Interface mutations in a minibinder against an alphaproteobacterial thioesterase

The starting design is a 73-residue minibinder that lays one strand and one helix against a thioesterase from Alphaproteobacteria.

Target sequence: MSAYQREILVRFAHCDPGGIVFYPRYFEMINGIVEDWFEDAVGVSFSGMLFHRNLATPTVHFDVDFVARSAMGERLTFFLTVERMGTSSFDLRHVGTCHGEERLRCAQTLLFTDAKAMKSLPIPDDLRPRMERYLTGG

Starting binder sequence: MRRRRLRNAELEFTLDGLEVEARLNDDGSITLEVRRENGRPFEIRITFRPPFGFDEDVFEALEEVARIVARAR

Folding the sequences together gives this model.
Amino acid sequence: MSAYQREILVRFAHCDPGGIVFYPRYFEMINGIVEDWFEDAVGVSFSGMLFHRNLATPTVHFDVDFVARSAMGERLTFFLTVERMGTSSFDLRHVGTCHGEERLRCAQTLLFTDAKAMKSLPIPDDLRPRMERYLTGG
Amino acid sequence: MRRRRLRNAELEFTLDGLEVEARLNDDGSITLEVRRENGRPFEIRITFRPPFGFDEDVFEALEEVARIVARAR
Repeated sequence: MSAYQREILVRFAHCDPGGIVFYPRYFEMINGIVEDWFEDAVGVSFSGMLFHRNLATPTVHFDVDFVARSAMGERLTFFLTVERMGTSSFDLRHVGTCHGEERLRCAQTLLFTDAKAMKSLPIPDDLRPRMERYLTGG
Repeated sequence: MRRRRLRNAELEFTLDGLEVEARLNDDGSITLEVRRENGRPFEIRITFRPPFGFDEDVFEALEEVARIVARAR
């Protein structure tokens, strides 16, 4: 079992005037990492889900713990694991580190829905086993 | 709607078609509950650990968080 990993360079655009990450930008980083995880690990791009399969994965809950600041020029390593797989929903855990130090922790609950009606749908049978490869505690 | 300090326990505001309720919880965390007509509601809880501090312009930052999460697919 392994975590999905991505490195993000903290850029000028992520930061306040003091060169520290403006915390809403972490949500943009996490959104992008989830998209990357689906494409790289689960085997379906967000555009493929939305436009070819009529699927969306809206977030219904975030719980974010901002542990320490990150500065312009630092490289953050994010780790993504699956903590729970339900019928339609799944829980992700994100940890952002730099030099081995935690900078943030995040628990995120997402739901598979029909992209048009936004009605909940079961996690697709072809996607579930690929997502389960990242399930922790199992 | 007008901006208010989060130390007032509960704020309500509307931005770009989102209805947002922000609360300062007893443990110092902040909860956003976000509703919109054409999307699923969602909730965000944010905790800041020392020495990570919260800017006095917290309202603008919370608005940005709500927008970012609401626009994700």

Binder residues 43 to 47 pair through backbone hydrogen bonds with the target strand running from Val60 to Phe66. Alongside, the binder helix rests Ala61, Glu64, Val65, Ile68 and Val69 on a surface built around target Tyr23, Pro24 and Phe27. All structures and binding effects here are computed, and none of the binders has been made or assayed. Each trial mutates the incumbent, the best design so far.

1. A61R+I68R is predicted to be severely damaging. Binder Arg68 gains a salt bridge to target Glu28, but gives up the isoleucine's contact with Phe27 and lies near the like-charged Arg25. Binder Arg61 loses target Pro24, and binder Glu64 loses its salt bridge to target Arg25. Two long cations probably suit this largely nonpolar patch poorly.

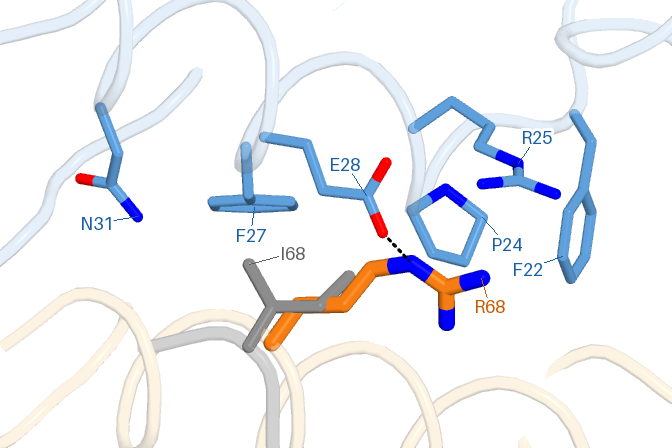
I68R is shown with the old side chain in gray, the new one in orange, and target residues including Arg25, Phe27 and Glu28 in blue. Here and below, any dashes link polar atoms that lie close in one sampled model; the text counts only contacts that most of the models share.

2. The prediction for E43S+I44K+V69P+R73L is damaging. The binder shifts: Ser43 leaves the strand pairing, and positions 44 and 69 both lose target Phe27 and Phe62. A charge at a hydrophobic site and a proline within a helix are plausible causes, which the new nonpolar contacts of binder Leu73 apparently cannot offset.

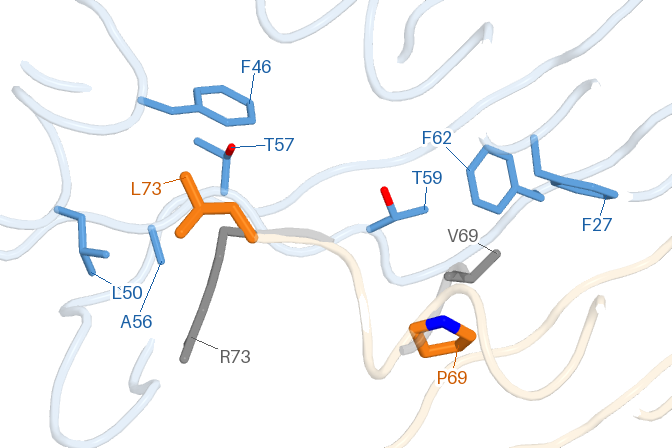
R73L and V69P are shown with target residues including Phe27, Phe46, Leu50 and Phe62.

3. R49F+E64Q+R73K is predicted to be tolerated, with no real change, so the starting design remains the incumbent. Salt bridges to target Asp65 and Arg25 disappear. However, binder Phe49 keeps the backbone bond to target Phe66, binder Gln64 hydrogen-bonds to target Arg25, and binder Lys73 still pairs with target Thr57. Both charge pairs therefore seem replaceable.

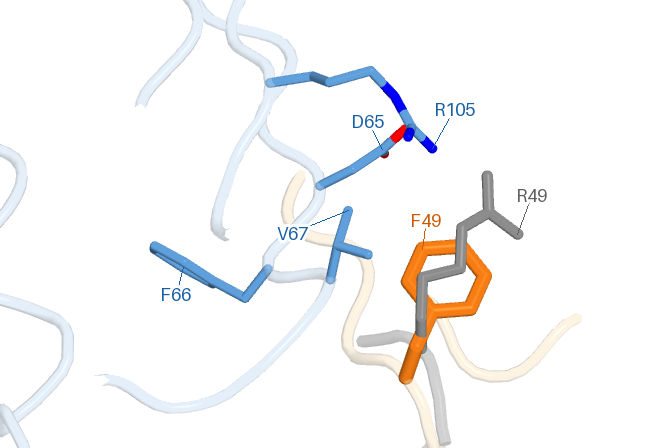
R49F is shown beside target Asp65, Phe66, Val67 and Arg105.

4. E43S+A72S is predicted to be advantageous and gives a new incumbent. Binder Ser43 preserves the pairing with target Val60 and Phe62, and exchanges the glutamate's packing against target His61 for an additional hydrogen bond to it. Binder Ser72 only grazes target Asn31 and Thr59. These small differences do not reveal which mutation matters.

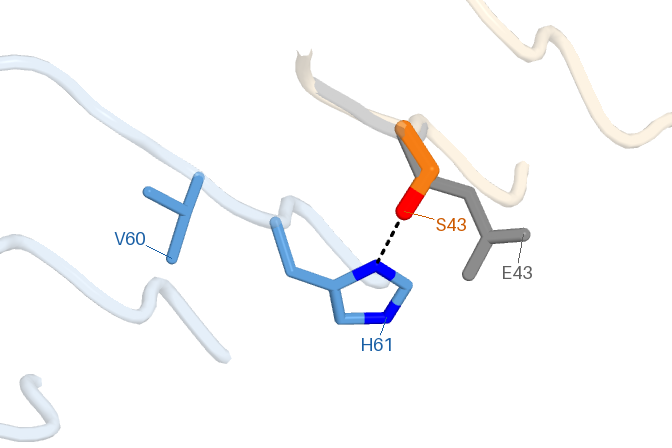
E43S is shown next to target Val60 and His61.

5. A strongly damaging effect is predicted for R40M+P41D+D55L+E64K. Binder Met40 loses the arginine's contact with target Leu111 and its hydrogen bond to the Met118 backbone. Binder Lys64 faces target Arg25 with a like charge where a salt bridge had been. Either change could contribute as the binder shifts and its Ser43 unpairs from target Val60.

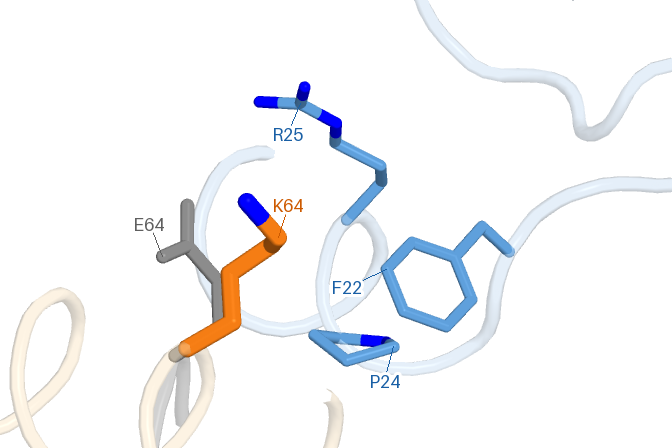
E64K is shown with target Phe22, Pro24 and Arg25.

6. S43L+D55F is also predicted to be severely damaging. Binder Leu43 retains none of the serine's hydrogen bonds to the target, and in the displaced pose binder Arg40 releases target Leu111 and Met118. Binder Phe55 makes no lasting contact. The site beside target His61 may prefer a polar partner, although an indirect effect of D55F remains possible.

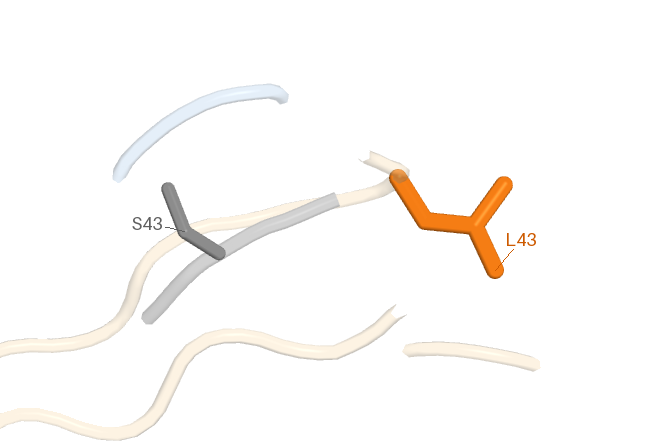
S43L is shown with the old binder laid onto the new pose and no target residue near enough to draw.

7. For S43T+D55W+I68Y, the predicted effect is highly damaging. Binder Thr43 keeps the strand pairing, but Tyr68 leaves target Pro24 and Glu28 for Phe62 and Asn31, and binder Arg49 unpairs from target Phe66. The tyrosine may be too bulky. Yet every replacement of binder Asp55 accompanies a large setback, so this residue could matter without touching the target.

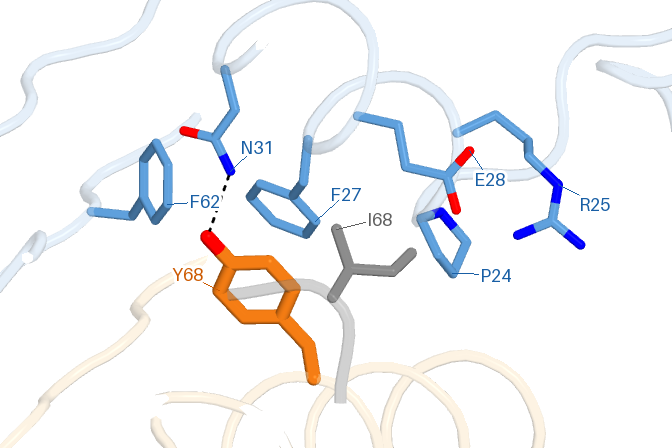
I68Y is shown among target residues including Pro24, Phe27, Asn31 and Phe62.

8. P41R+I44V is predicted to be tolerated but neutral, and is not retained. Binder Val44 reaches the same two target rings as isoleucine, Phe27 and Phe62, while binder Arg41 merely brushes the surface. A slightly smaller beta-branched residue, well suited to a strand, appears sufficient here.

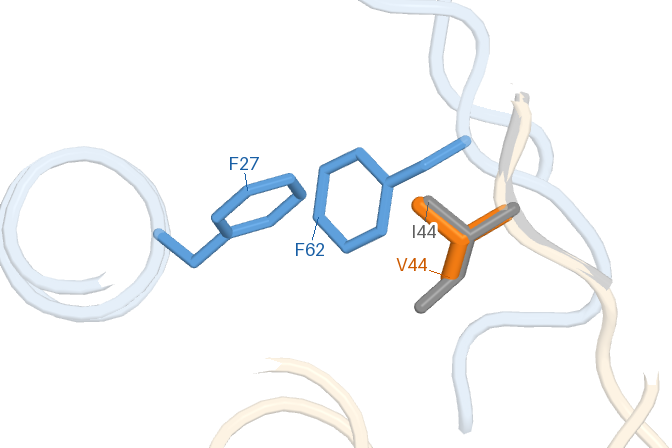
I44V is shown with target Phe27 and Phe62.

9. F42Y+I46H+R73M is predicted to be damaging. Binder Tyr42 still lies against target Val60, and binder Met73 extends its nonpolar contacts. Binder His46 hydrogen-bonds to target Tyr23 but loses Phe27. Placing a polar ring in this hydrophobic cluster is a likely cost, though the trial does not isolate it.

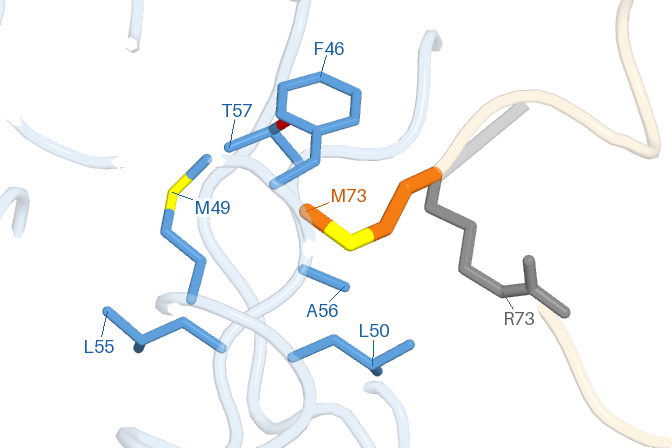
R73M is shown with target residues including Phe46, Met49, Leu50 and Ala56.

10. S43E+V58E is tolerated in the prediction, with little net effect, and the incumbent stands. Binder Glu43 maintains the strand pairing and a hydrogen bond to target His61, while binder Glu58 has no stable partner. Since glutamate returns without evident cost, Ser43 alone may not explain the gain in trial 4.

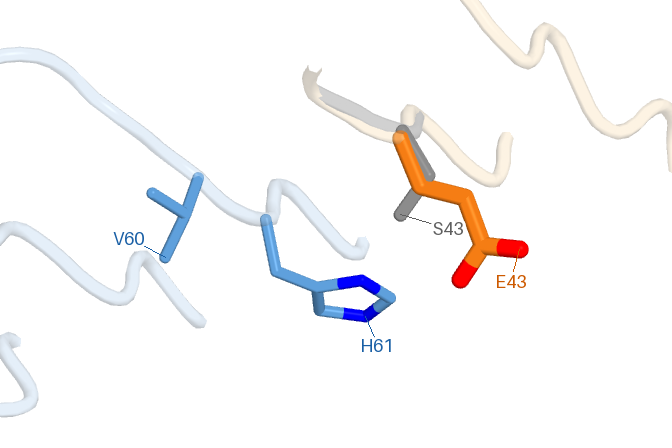
S43E is shown beside target Val60 and His61.

11. An advantageous result is predicted for R49P+P50E+A61L, and all three mutations are carried forward. Binder Pro49 trades a salt bridge and a backbone bond for packing against target Tyr23 and Phe66, and removes a positive charge near target Arg105. Binder Glu50 forms a salt bridge with target Arg69, while binder Leu61 covers target Tyr23 and Pro24. Nonpolar fit and charge matching may both contribute.

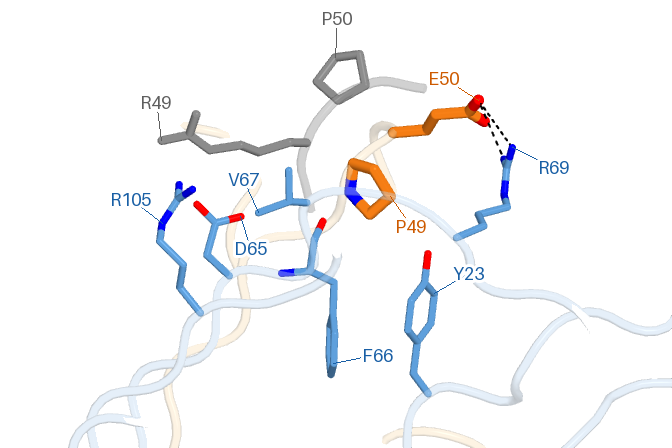
R49P and P50E are shown with target residues including Tyr23, Phe66, Arg69 and Arg105.

12. I44V+V65A+V69F is predicted to be heavily damaging. Binder Val44 now loses target Phe27, binder Ala65 loses target Pro24, and binder Phe69 loses target Thr59. Because I44V is tolerated in trial 8, suspicion falls on the helix, where shrinking one side chain and enlarging another may upset the fit around target Phe27.

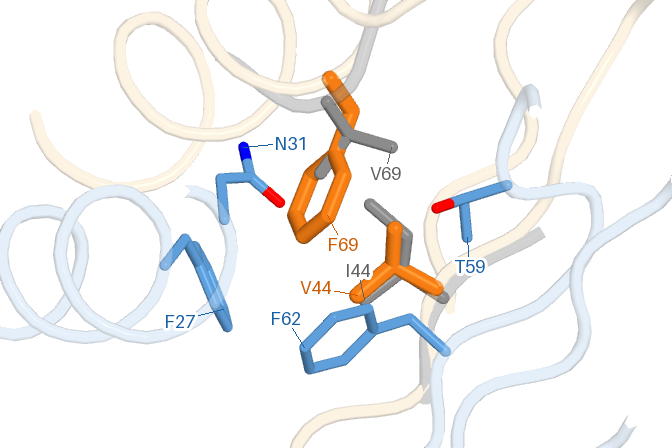
V69F and I44V are shown with target Phe27, Asn31, Thr59 and Phe62.

13. The combination F42I+P49R+R73Q is predicted to be damaging. Binder Ile42 only skims target Val60, and binder Gln73 drops the hydrogen bond to target Thr57. Binder Arg49 recovers its backbone bond to target Phe66 but forfeits the proline's aromatic contacts. Looser packing at both ends of the strand may be responsible.

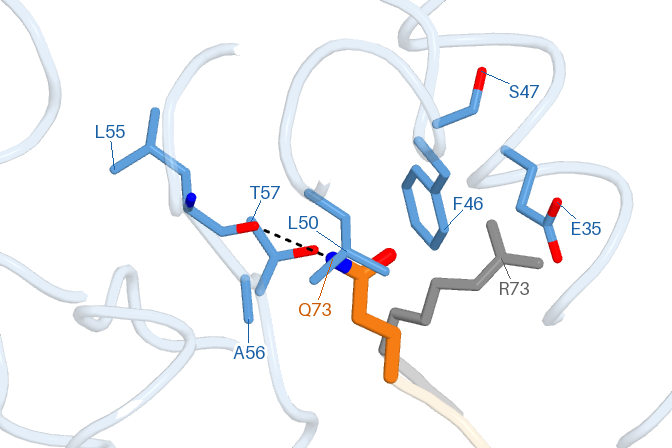
R73Q is shown with target residues including Phe46, Leu50, Ala56 and Thr57.

14. N8D+P41R+T47R+V69A is likewise predicted to be damaging. Binder Arg47 adds a salt bridge to target Asp65, but binder Glu50 loses its own to target Arg69. Binder Ala69 no longer reaches target Phe27 or Thr59, which may leave a costly gap. Neither Asp8 nor Arg41 of the binder holds a target contact.

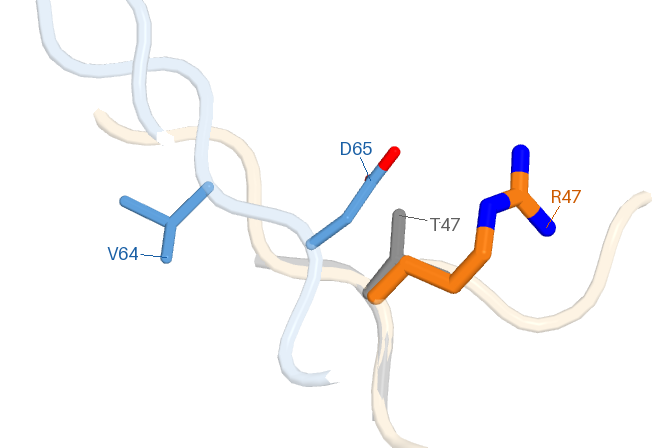
T47R is shown next to target Val64 and Asp65.

15. With I44L+E64F, the prediction is again damaging. Binder Leu44 keeps target Phe27 and Phe62, whereas binder Phe64 lies on target Phe22 and Pro24 and abandons Arg25. Given the tolerated glutamine in trial 3, a polar partner for that arginine may be what counts, though the leucine's different shape could also contribute.

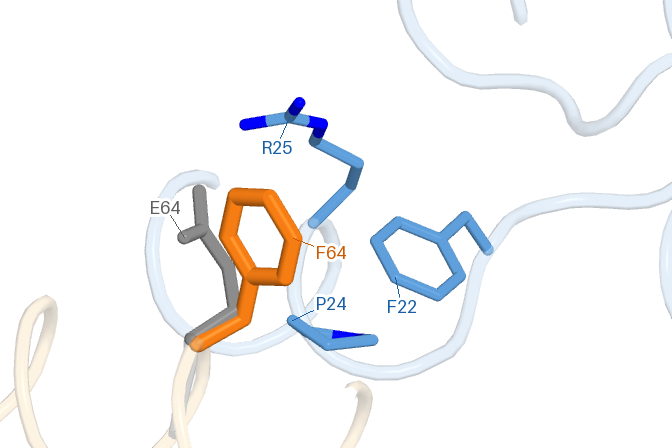
E64F is shown with target Phe22, Pro24 and Arg25.

16. N8D+I46M+T47R+R73N is predicted to be advantageous and is adopted. Binder Met46 preserves packing with target Phe27 and Phe66, and binder Arg47 again bridges to target Asp65. Binder Asn73 rests on target Pro58 and hydrogen-bonds to the Thr59 backbone, while binder Ser72 gains a bond to target Asn31. N8D and T47R also occur in trial 14, so the accompanying mutations presumably account for the different outcomes.

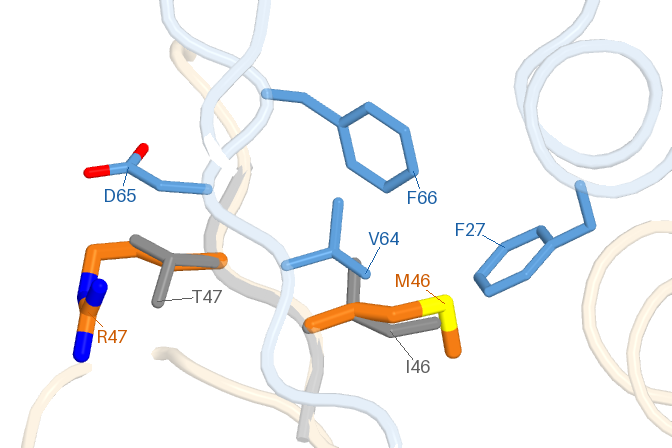
T47R and I46M are shown with target Phe27, Val64, Asp65 and Phe66.

The best design carries N8D+E43S+I46M+T47R+R49P+P50E+A61L+A72S+R73N. It is predicted to be far better than the starting design, and its interface is modelled with confidence.

Final binder sequence: MRRRRLRDAELEFTLDGLEVEARLNDDGSITLEVRRENGRPFSIRMRFPEPFGFDEDVFELLEEVARIVARSN

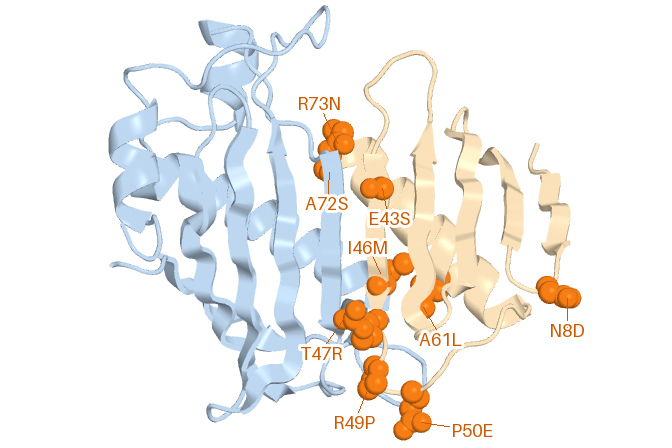
The final complex is shown with the target in pale blue, the binder in pale orange, and side chains that differ from the start as orange spheres.

The predictions favor a binder whose residues 43, 45 and 47 stay paired with the target strand from Val60 to Phe66. Their side chains are polar: serine or glutamate at 43 beside target His61, and arginines at 45 and 47 opposite target Asp63 and Asp65. Binder Arg40 and Phe42 secure one end of the strand, while Phe48 and Pro49 cover target Tyr23 and Phe66 at the other.

Around target Pro24, Phe27 and Phe62, the favored binder residues are nonpolar and moderate in size: isoleucine or valine at 44, methionine or isoleucine at 46, and Leu61, Val65, Ile68 and Val69 on the helix. At the rim, glutamate or glutamine at binder position 64 suits target Arg25, and binder Ser72 and Asn73 supply hydrogen bonds. Since mutations always arrive in groups, the cautions are inferences. The predictions disfavor charged or polar residues in the hydrophobic patch, proline or large size changes at binder positions 65, 68 and 69, a positive charge facing target Arg25, and hydrophobic replacements of binder Asp55.